Scientist: How does the starting minibinder sit on this LLM class flavin-dependent oxidoreductase from Amycolatopsis?

Target: MTERPFRFGIVGTATDLAGWTDLARRAEDAGYDVLLSPDPQPAGDPFTLLSAAAAVTTTLHTGTFVAVERFRDRELLAWQASSLHGFTAGRFELGLGTGRPDAVGHAAKLGVEFGTRAERLTHLADTLAHLREQPDRPPLLVAAGGPKTLEVAARLADIVTLAWLPGTTEPEAKALVDHFRRACDRLDEIELSLNIMAVGDGPAPWVERFAGVTAEELVRRGAVTVLPGTHREQADTLLRRRDEYGTSYVTINASFLDEFAPVIELLKGR

Starting binder: LNMTDEEIYDAIVAMIQWESLIDDDDDEELTAIMKQGLAALELYKSPDFPKAFDDLLEAFGDYNRRNN

This is the structural model for those sequences.
Amino acid sequence: MTERPFRFGIVGTATDLAGWTDLARRAEDAGYDVLLSPDPQPAGDPFTLLSAAAAVTTTLHTGTFVAVERFRDRELLAWQASSLHGFTAGRFELGLGTGRPDAVGHAAKLGVEFGTRAERLTHLADTLAHLREQPDRPPLLVAAGGPKTLEVAARLADIVTLAWLPGTTEPEAKALVDHFRRACDRLDEIELSLNIMAVGDGPAPWVERFAGVTAEELVRRGAVTVLPGTHREQADTLLRRRDEYGTSYVTINASFLDEFAPVIELLKGR
Amino acid sequence: LNMTDEEIYDAIVAMIQWESLIDDDDDEELTAIMKQGLAALELYKSPDFPKAFDDLLEAFGDYNRRNN
């Protein structure tokens, strides 16, 4: 096969268990493939929430997007990941990253050492290698933008999300993908993801505050992080991007759950 | 701050998730903004949260406008 089928992920949270399980059911019913949690997750521990989501669904996968690797003891992390993956018959993927300096306070609350960037990256690579030795390991996702993290992802990841910025243009995104492809000798083992900030012509109120510019300006710049136009135009854009730079795993914020669902239907089976 | 609780939660998730994808420790301004974000999150159930979150969105939006 020369291309991967589309997968669709939704990133979300909720205020309580009822809201969280409702989100999981709605995501599954709308045709999303994966419910994704950031770390920290506002509602609590990502593994706790993702277990609850898996319990109320039948086909929906769950994943971290991404867990800060240093927040948890390596052996505890490996056990949590393999348990969730095994107990759900493979409906879990583990996204990992180093975190940033702002995370040091949360690491202290958890009673764990955070370390320097170099130490955290070395620790991340060692943890990924350790996980790959486990027979029941989940798929491993790595977010990468810098040259050292890209090298780790090229060796050890199953899924790569490149570090897009809100204003990253399609030519810039293609250049980064092309660079990664030249640096990776196992591309047929890699699923590439594309993180979308906004879809359609009526963005959520937070999007323009978040981006610091209007959605119209992002479209005018050719930002890879927006999908303007009709649902058919959005689907056609995703098909073109998969053909041009191989991005087949599309992640969407929960504020667009309903708005994006028709695009999933248009791309069904593709 | 003219956002529903759901919209606020979606924006918080977006900030944490997008920041987690940034592979750069050297941006001290982004670090300060994200520390402000974590502090605002600790206030979530407080009457002070709407203003704290509005200030955070202003800082983050301004940062993105200048760096994009």

Colleague: Helix 1 lies against target Pro38, Phe65, Trp206 and Phe210. An acidic loop and helix 2 meet target Arg100, Arg117 and Arg120, while helix 3 runs past target Arg209. The structures and binding changes here are all computer predictions, with no lab measurement behind them.

Scientist: Explain what E42Q does to binding.

Colleague: It leaves predicted binding about unchanged. Glu42, in helix 2, only grazes target Lys109, and glutamine finds no lasting partner. The baseline, our best design so far, stays.

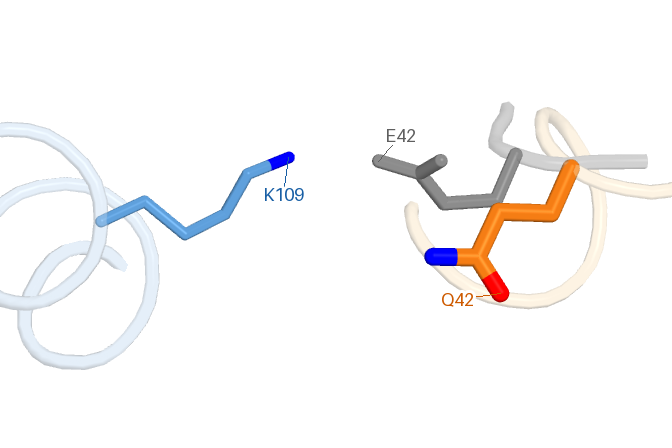
E42Q beside target Lys109, with the old side chain gray, the new one orange and target residues blue. Here and below, any dashes link polar atoms that lie close in one sampled model; a bond that most other predictions lack is treated as absent in the text.

Scientist: Should L57D keep, gain or lose binding?

Colleague: It is likely to lose a lot. Leu57 in helix 3 rests against target Arg209. Aspartate adds a salt bridge there, but binder contacts with target Trp206, Phe210 and Asn253 disappear elsewhere. A charge probably sits poorly beside that aromatic patch.

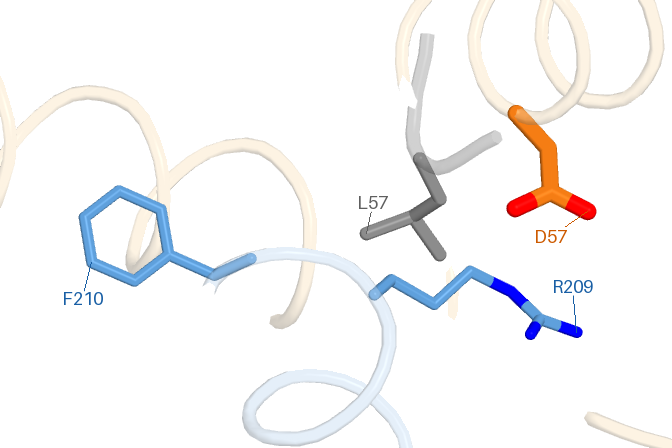
L57D with target Arg209 and Phe210.

Scientist: Is D10A likely to make the binder stickier?

Colleague: Yes, likely stickier, and it becomes the baseline. Alanine keeps this helix 1 position's backbone hydrogen bond to target Asn253 and trades contact with target Ser255 for Trp206. Shedding a charge with no salt-bridge partner may help.

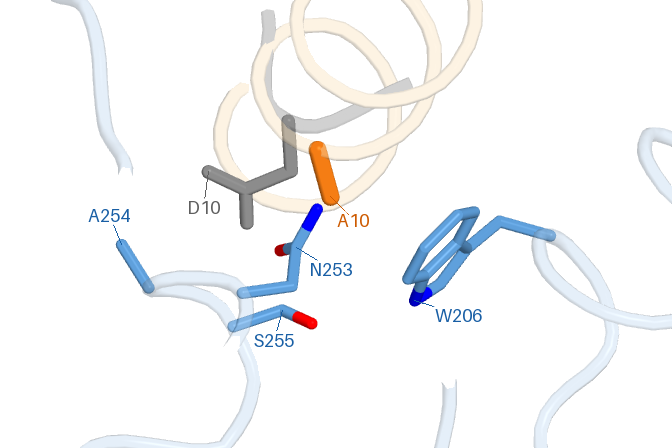
D10A with target Trp206, Asn253 and Ser255.

Scientist: What do I22D and F60L do together?

Colleague: They impair predicted binding. Loop residue Ile22 lies against target Leu165, whereas aspartate merely brushes target Arg100 and Arg117. In helix 3, leucine still meets target Phe210 as Phe60 does. Losing hydrophobic surface could explain it, but either mutation might be responsible.

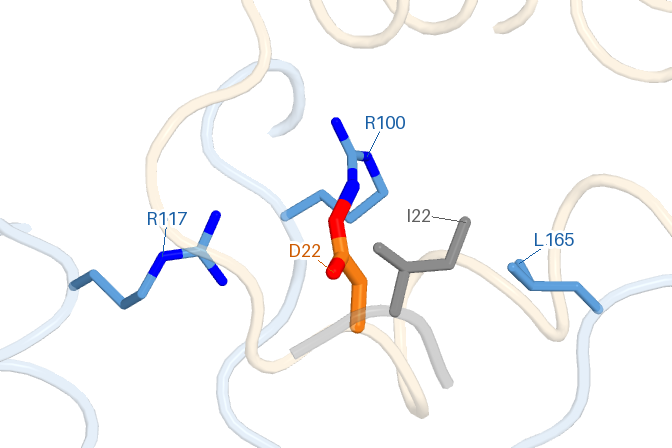
I22D with target Arg100, Arg117 and Leu165.

Scientist: Is Q17R with L30Y expected to keep, gain or lose binding?

Colleague: To lose it, by a wide margin. Gln17 in helix 1 touches target Val11 and Phe65 and hydrogen-bonds to target Asn195; arginine exchanges all that for target Pro38. Tyrosine also gives up Leu30's contact with target Arg100. Both side chains may fit poorly.

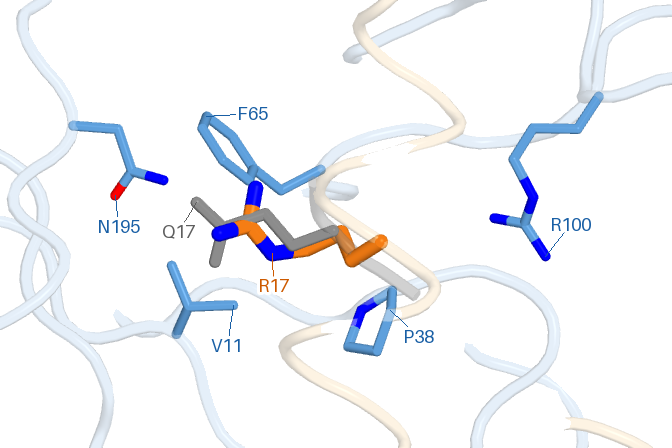
Q17R with target Val11, Pro38, Phe65 and Asn195.

Scientist: Would I8K, W18M and D24N make it stickier?

Colleague: Yes, the prediction improves, and all three enter the baseline. Neither residue at position 8 holds onto the target. Met18 retains tryptophan's contacts with target Trp164, Met197 and Phe210, drops Leu165 and Thr225, and reaches Trp206. In the loop, Asn24 adds a side-chain hydrogen bond to target Arg100. A flexible methionine may fit better, though no mutation is isolated here.

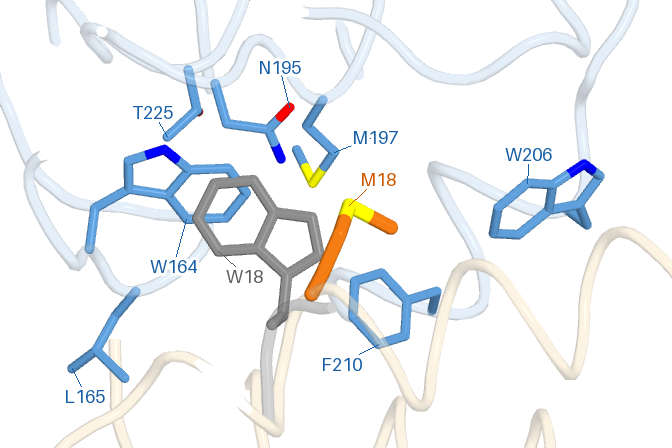
W18M with target Trp164, Met197, Trp206 and Phe210.

Scientist: Explain the effect of D25N.

Colleague: It weakens predicted binding. Loop residue Asp25 forms a salt bridge with target Arg120 and touches target Pro101 and Arg117. Asparagine has only a backbone hydrogen bond to target Arg100. The shape is similar, so the charge seems to matter.

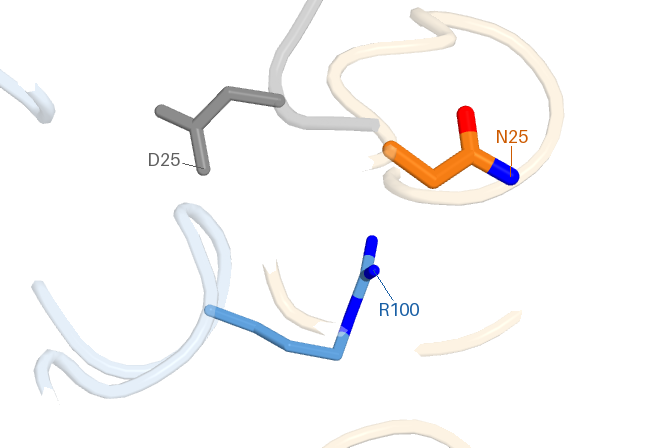
D25N near target Arg100, with the old binder overlaid on the new pose.

Scientist: Does L38Y keep, gain or lose binding?

Colleague: It is likely to keep it. Leu38 in helix 2 skims target Asp102, while tyrosine settles against target Pro40. The new contact brings no clear benefit, so leucine stays.

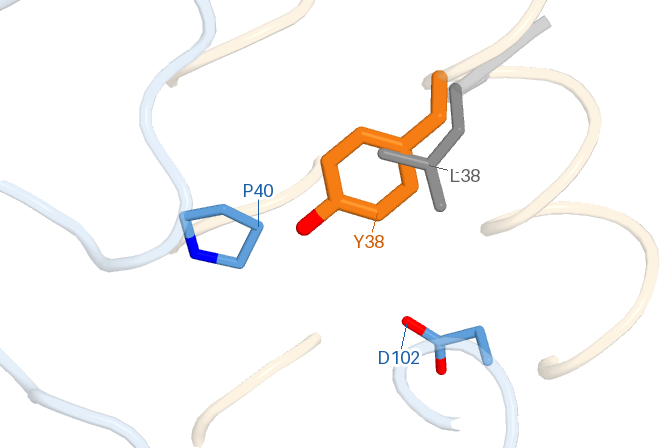
L38Y with target Pro40 and Asp102.

Scientist: Is the Q17N variant any stickier?

Colleague: No, likely about the same. The shorter amide loses side-chain contact with target Val11 and Phe65, but still touches target Pro38 and hydrogen-bonds to the Phe65 backbone. That may suffice. The baseline keeps Gln17.

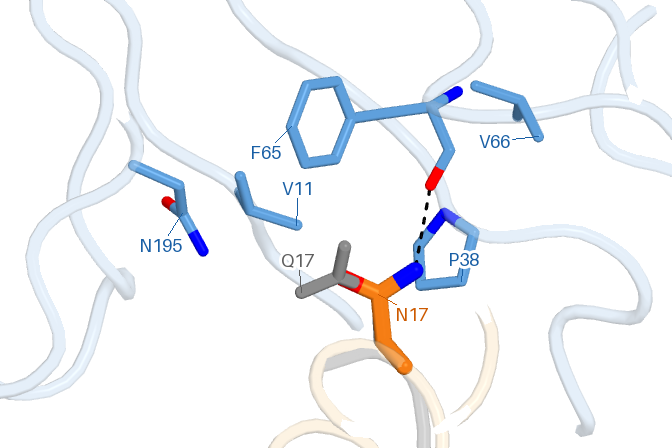
Q17N with target Val11, Pro38 and Phe65.

Scientist: What do E19M and N68S do to binding?

Colleague: They enhance it in the prediction, and both are carried forward. Glu19 and Met19 each touch target Phe210, but a nonpolar side chain plausibly suits that ring better. At the binder's tail, serine loses Asn68's hydrogen bonds to target Gly167 and Arg221, which suggests they are dispensable. The credit belongs to the pair.

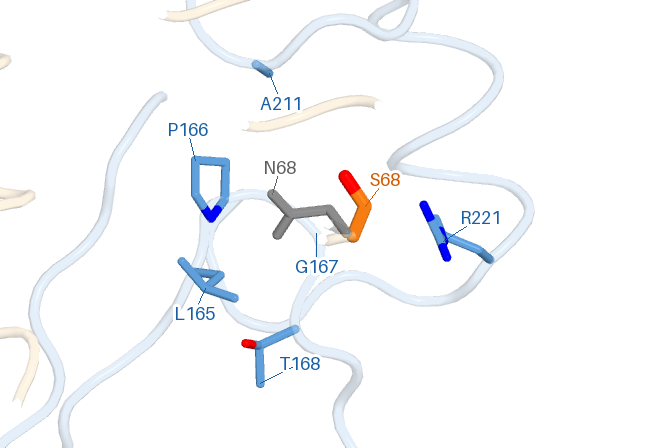
N68S with target Pro166, Gly167 and Arg221.

Scientist: Should M15Q, N24D and N67R together keep, gain or lose binding?

Colleague: They are likely to lose some. Gln15 touches target Trp206 and Phe210 as methionine does, but puts a polar group against them. Returning to Asp24 removes the side-chain hydrogen bond to target Arg100. Position 67 hardly reaches target Leu165 either way, so the first two are likelier causes.

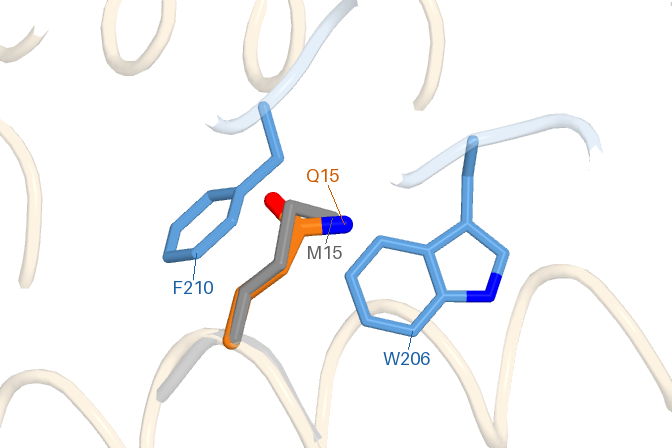
M15Q with target Trp206 and Phe210.

Scientist: Would Y9L, A14Q and D25S make it stickier?

Colleague: No, likely far less sticky. In helix 1, Leu9 keeps tyrosine's contact with target Pro42 but loses Thr15, while Gln14 gains a hydrogen bond to target Asn253. Ser25 gives up the salt bridge to target Arg120. That echoes D25N, although the other mutations may contribute.

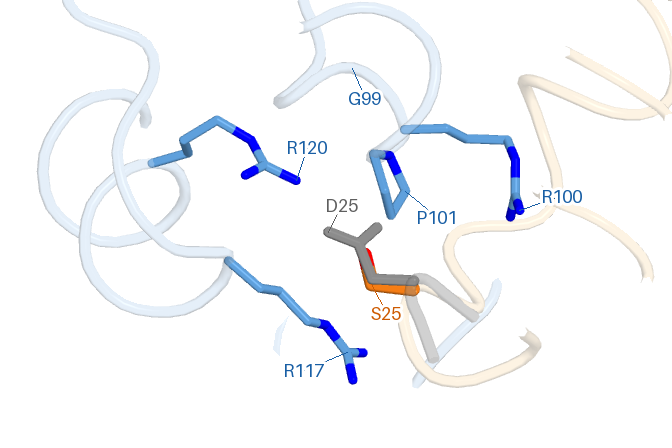
D25S with target Pro101, Arg117 and Arg120.

Scientist: Explain what R65S does.

Colleague: It leaves predicted binding much as it is. Arg65 in helix 3 hydrogen-bonds to the backbone of target Gly212, and serine keeps the contact without the bond. That bond appears to add little. The baseline stands.

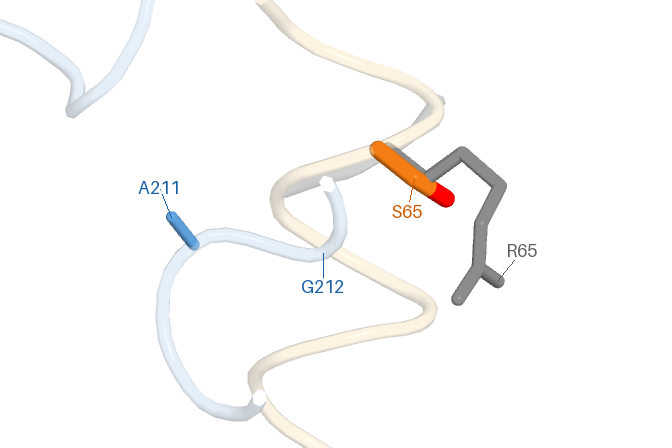
R65S with target Ala211 and Gly212.

Scientist: Is Y9F expected to keep, gain or lose binding?

Colleague: To keep it. Tyr9 meets target Thr15 and Pro42; phenylalanine retains Thr15 and shifts toward target Thr13 and Ala43. The hydroxyl looks optional, but with no gain, tyrosine remains.

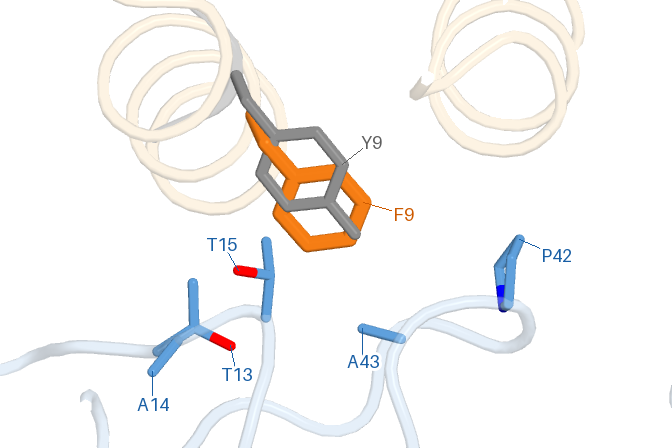
Y9F with target Thr13, Thr15, Pro42 and Ala43.

Scientist: Is T31Y likely to be stickier?

Colleague: No, likely much less sticky. Thr31 in helix 2 hydrogen-bonds to target Arg100 and nestles against target Pro101 and Asp102. With tyrosine, the binder's placement is too uncertain to read contacts from. The ring may simply be too large.

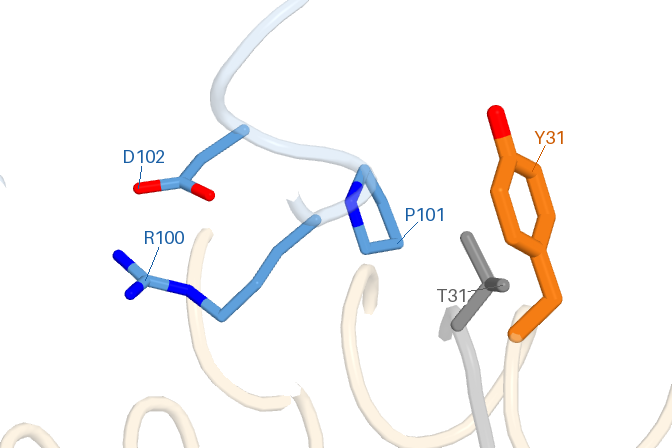
T31Y with target Arg100, Pro101 and Asp102.

Scientist: What happens with M19Y and L41V?

Colleague: Predicted binding falls. Tyr19 keeps methionine's contact with target Phe210 and adds target Leu165 and Pro166, while Val41 in helix 2 loses leucine's faint touch on target Pro42. These contacts don't readily explain the drop.

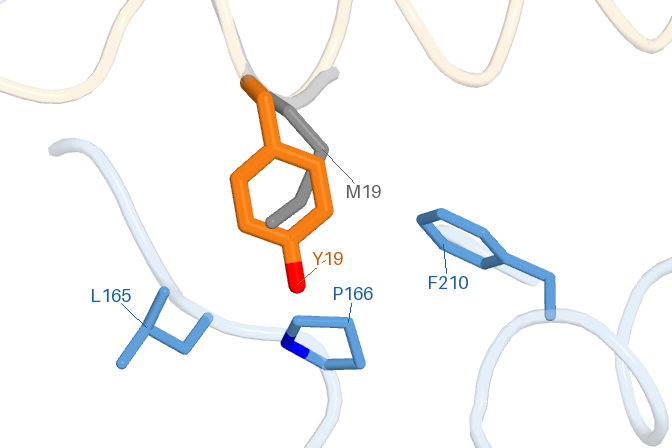
M19Y with target Leu165, Pro166 and Phe210.

Scientist: Do A10V and L30F keep, gain or lose binding?

Colleague: They are likely to keep it, so the baseline holds. Val10 meets target Thr13 more fully than alanine and adds target Ala254. Phe30 rests on target Arg100 as leucine does. Two loop hydrogen bonds, to target Thr149 and Arg100, vanish, perhaps offsetting the extra contact.

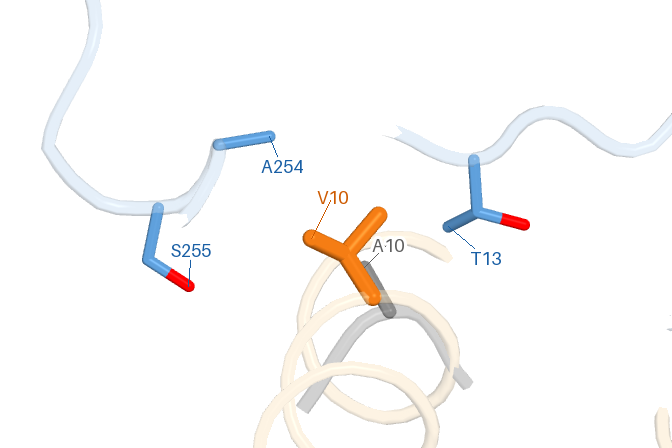
A10V with target Thr13, Ala254 and Ser255.

Scientist: Which design comes out best?

Colleague: The one carrying I8K, D10A, W18M, E19M, D24N and N68S. Its predicted binding is far better than the start's, and its modelled interface is confident.

Final binder: LNMTDEEKYAAIVAMIQMMSLIDNDDDEELTAIMKQGLAALELYKSPDFPKAFDDLLEAFGDYNRRNS

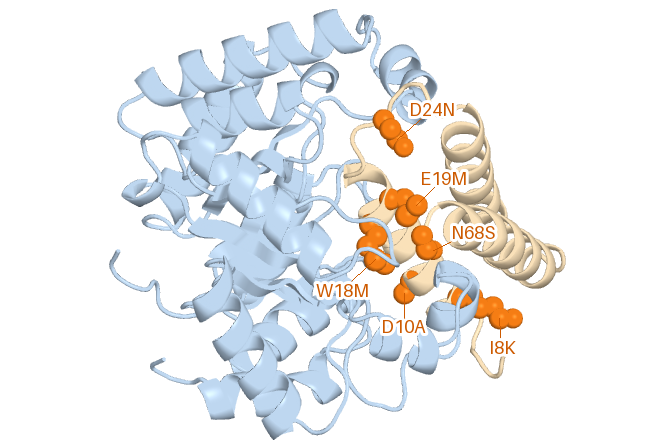
The final complex, with the target pale blue, the binder pale orange and side chains that differ from the start as orange spheres.

Scientist: So what does this target want from a binder?

Colleague: The predictions favor a nonpolar face against target Trp206 and Phe210, supplied by binder Met15, Met18, Met19, Leu57 and Phe60, with Ile22 on target Leu165 nearby. Binder position 10 does well small and uncharged, position 9 accepts either tyrosine or phenylalanine, and position 17 suits an amide near target Phe65.

On the target's arginine-rich side, they favor binder Asp23 and Asp25 pairing with Arg117 and Arg120, and binder Asn24 and a compact Thr31 hydrogen-bonding to Arg100. Binder positions 38, 42 and 65 look tolerant.

The clearest things to avoid are aspartate at 57, losing the charge at 25, and a bulky ring at 31. Arginine at 17 and polar replacements at 15 or 22 are suspect too, though they appear only alongside other mutations.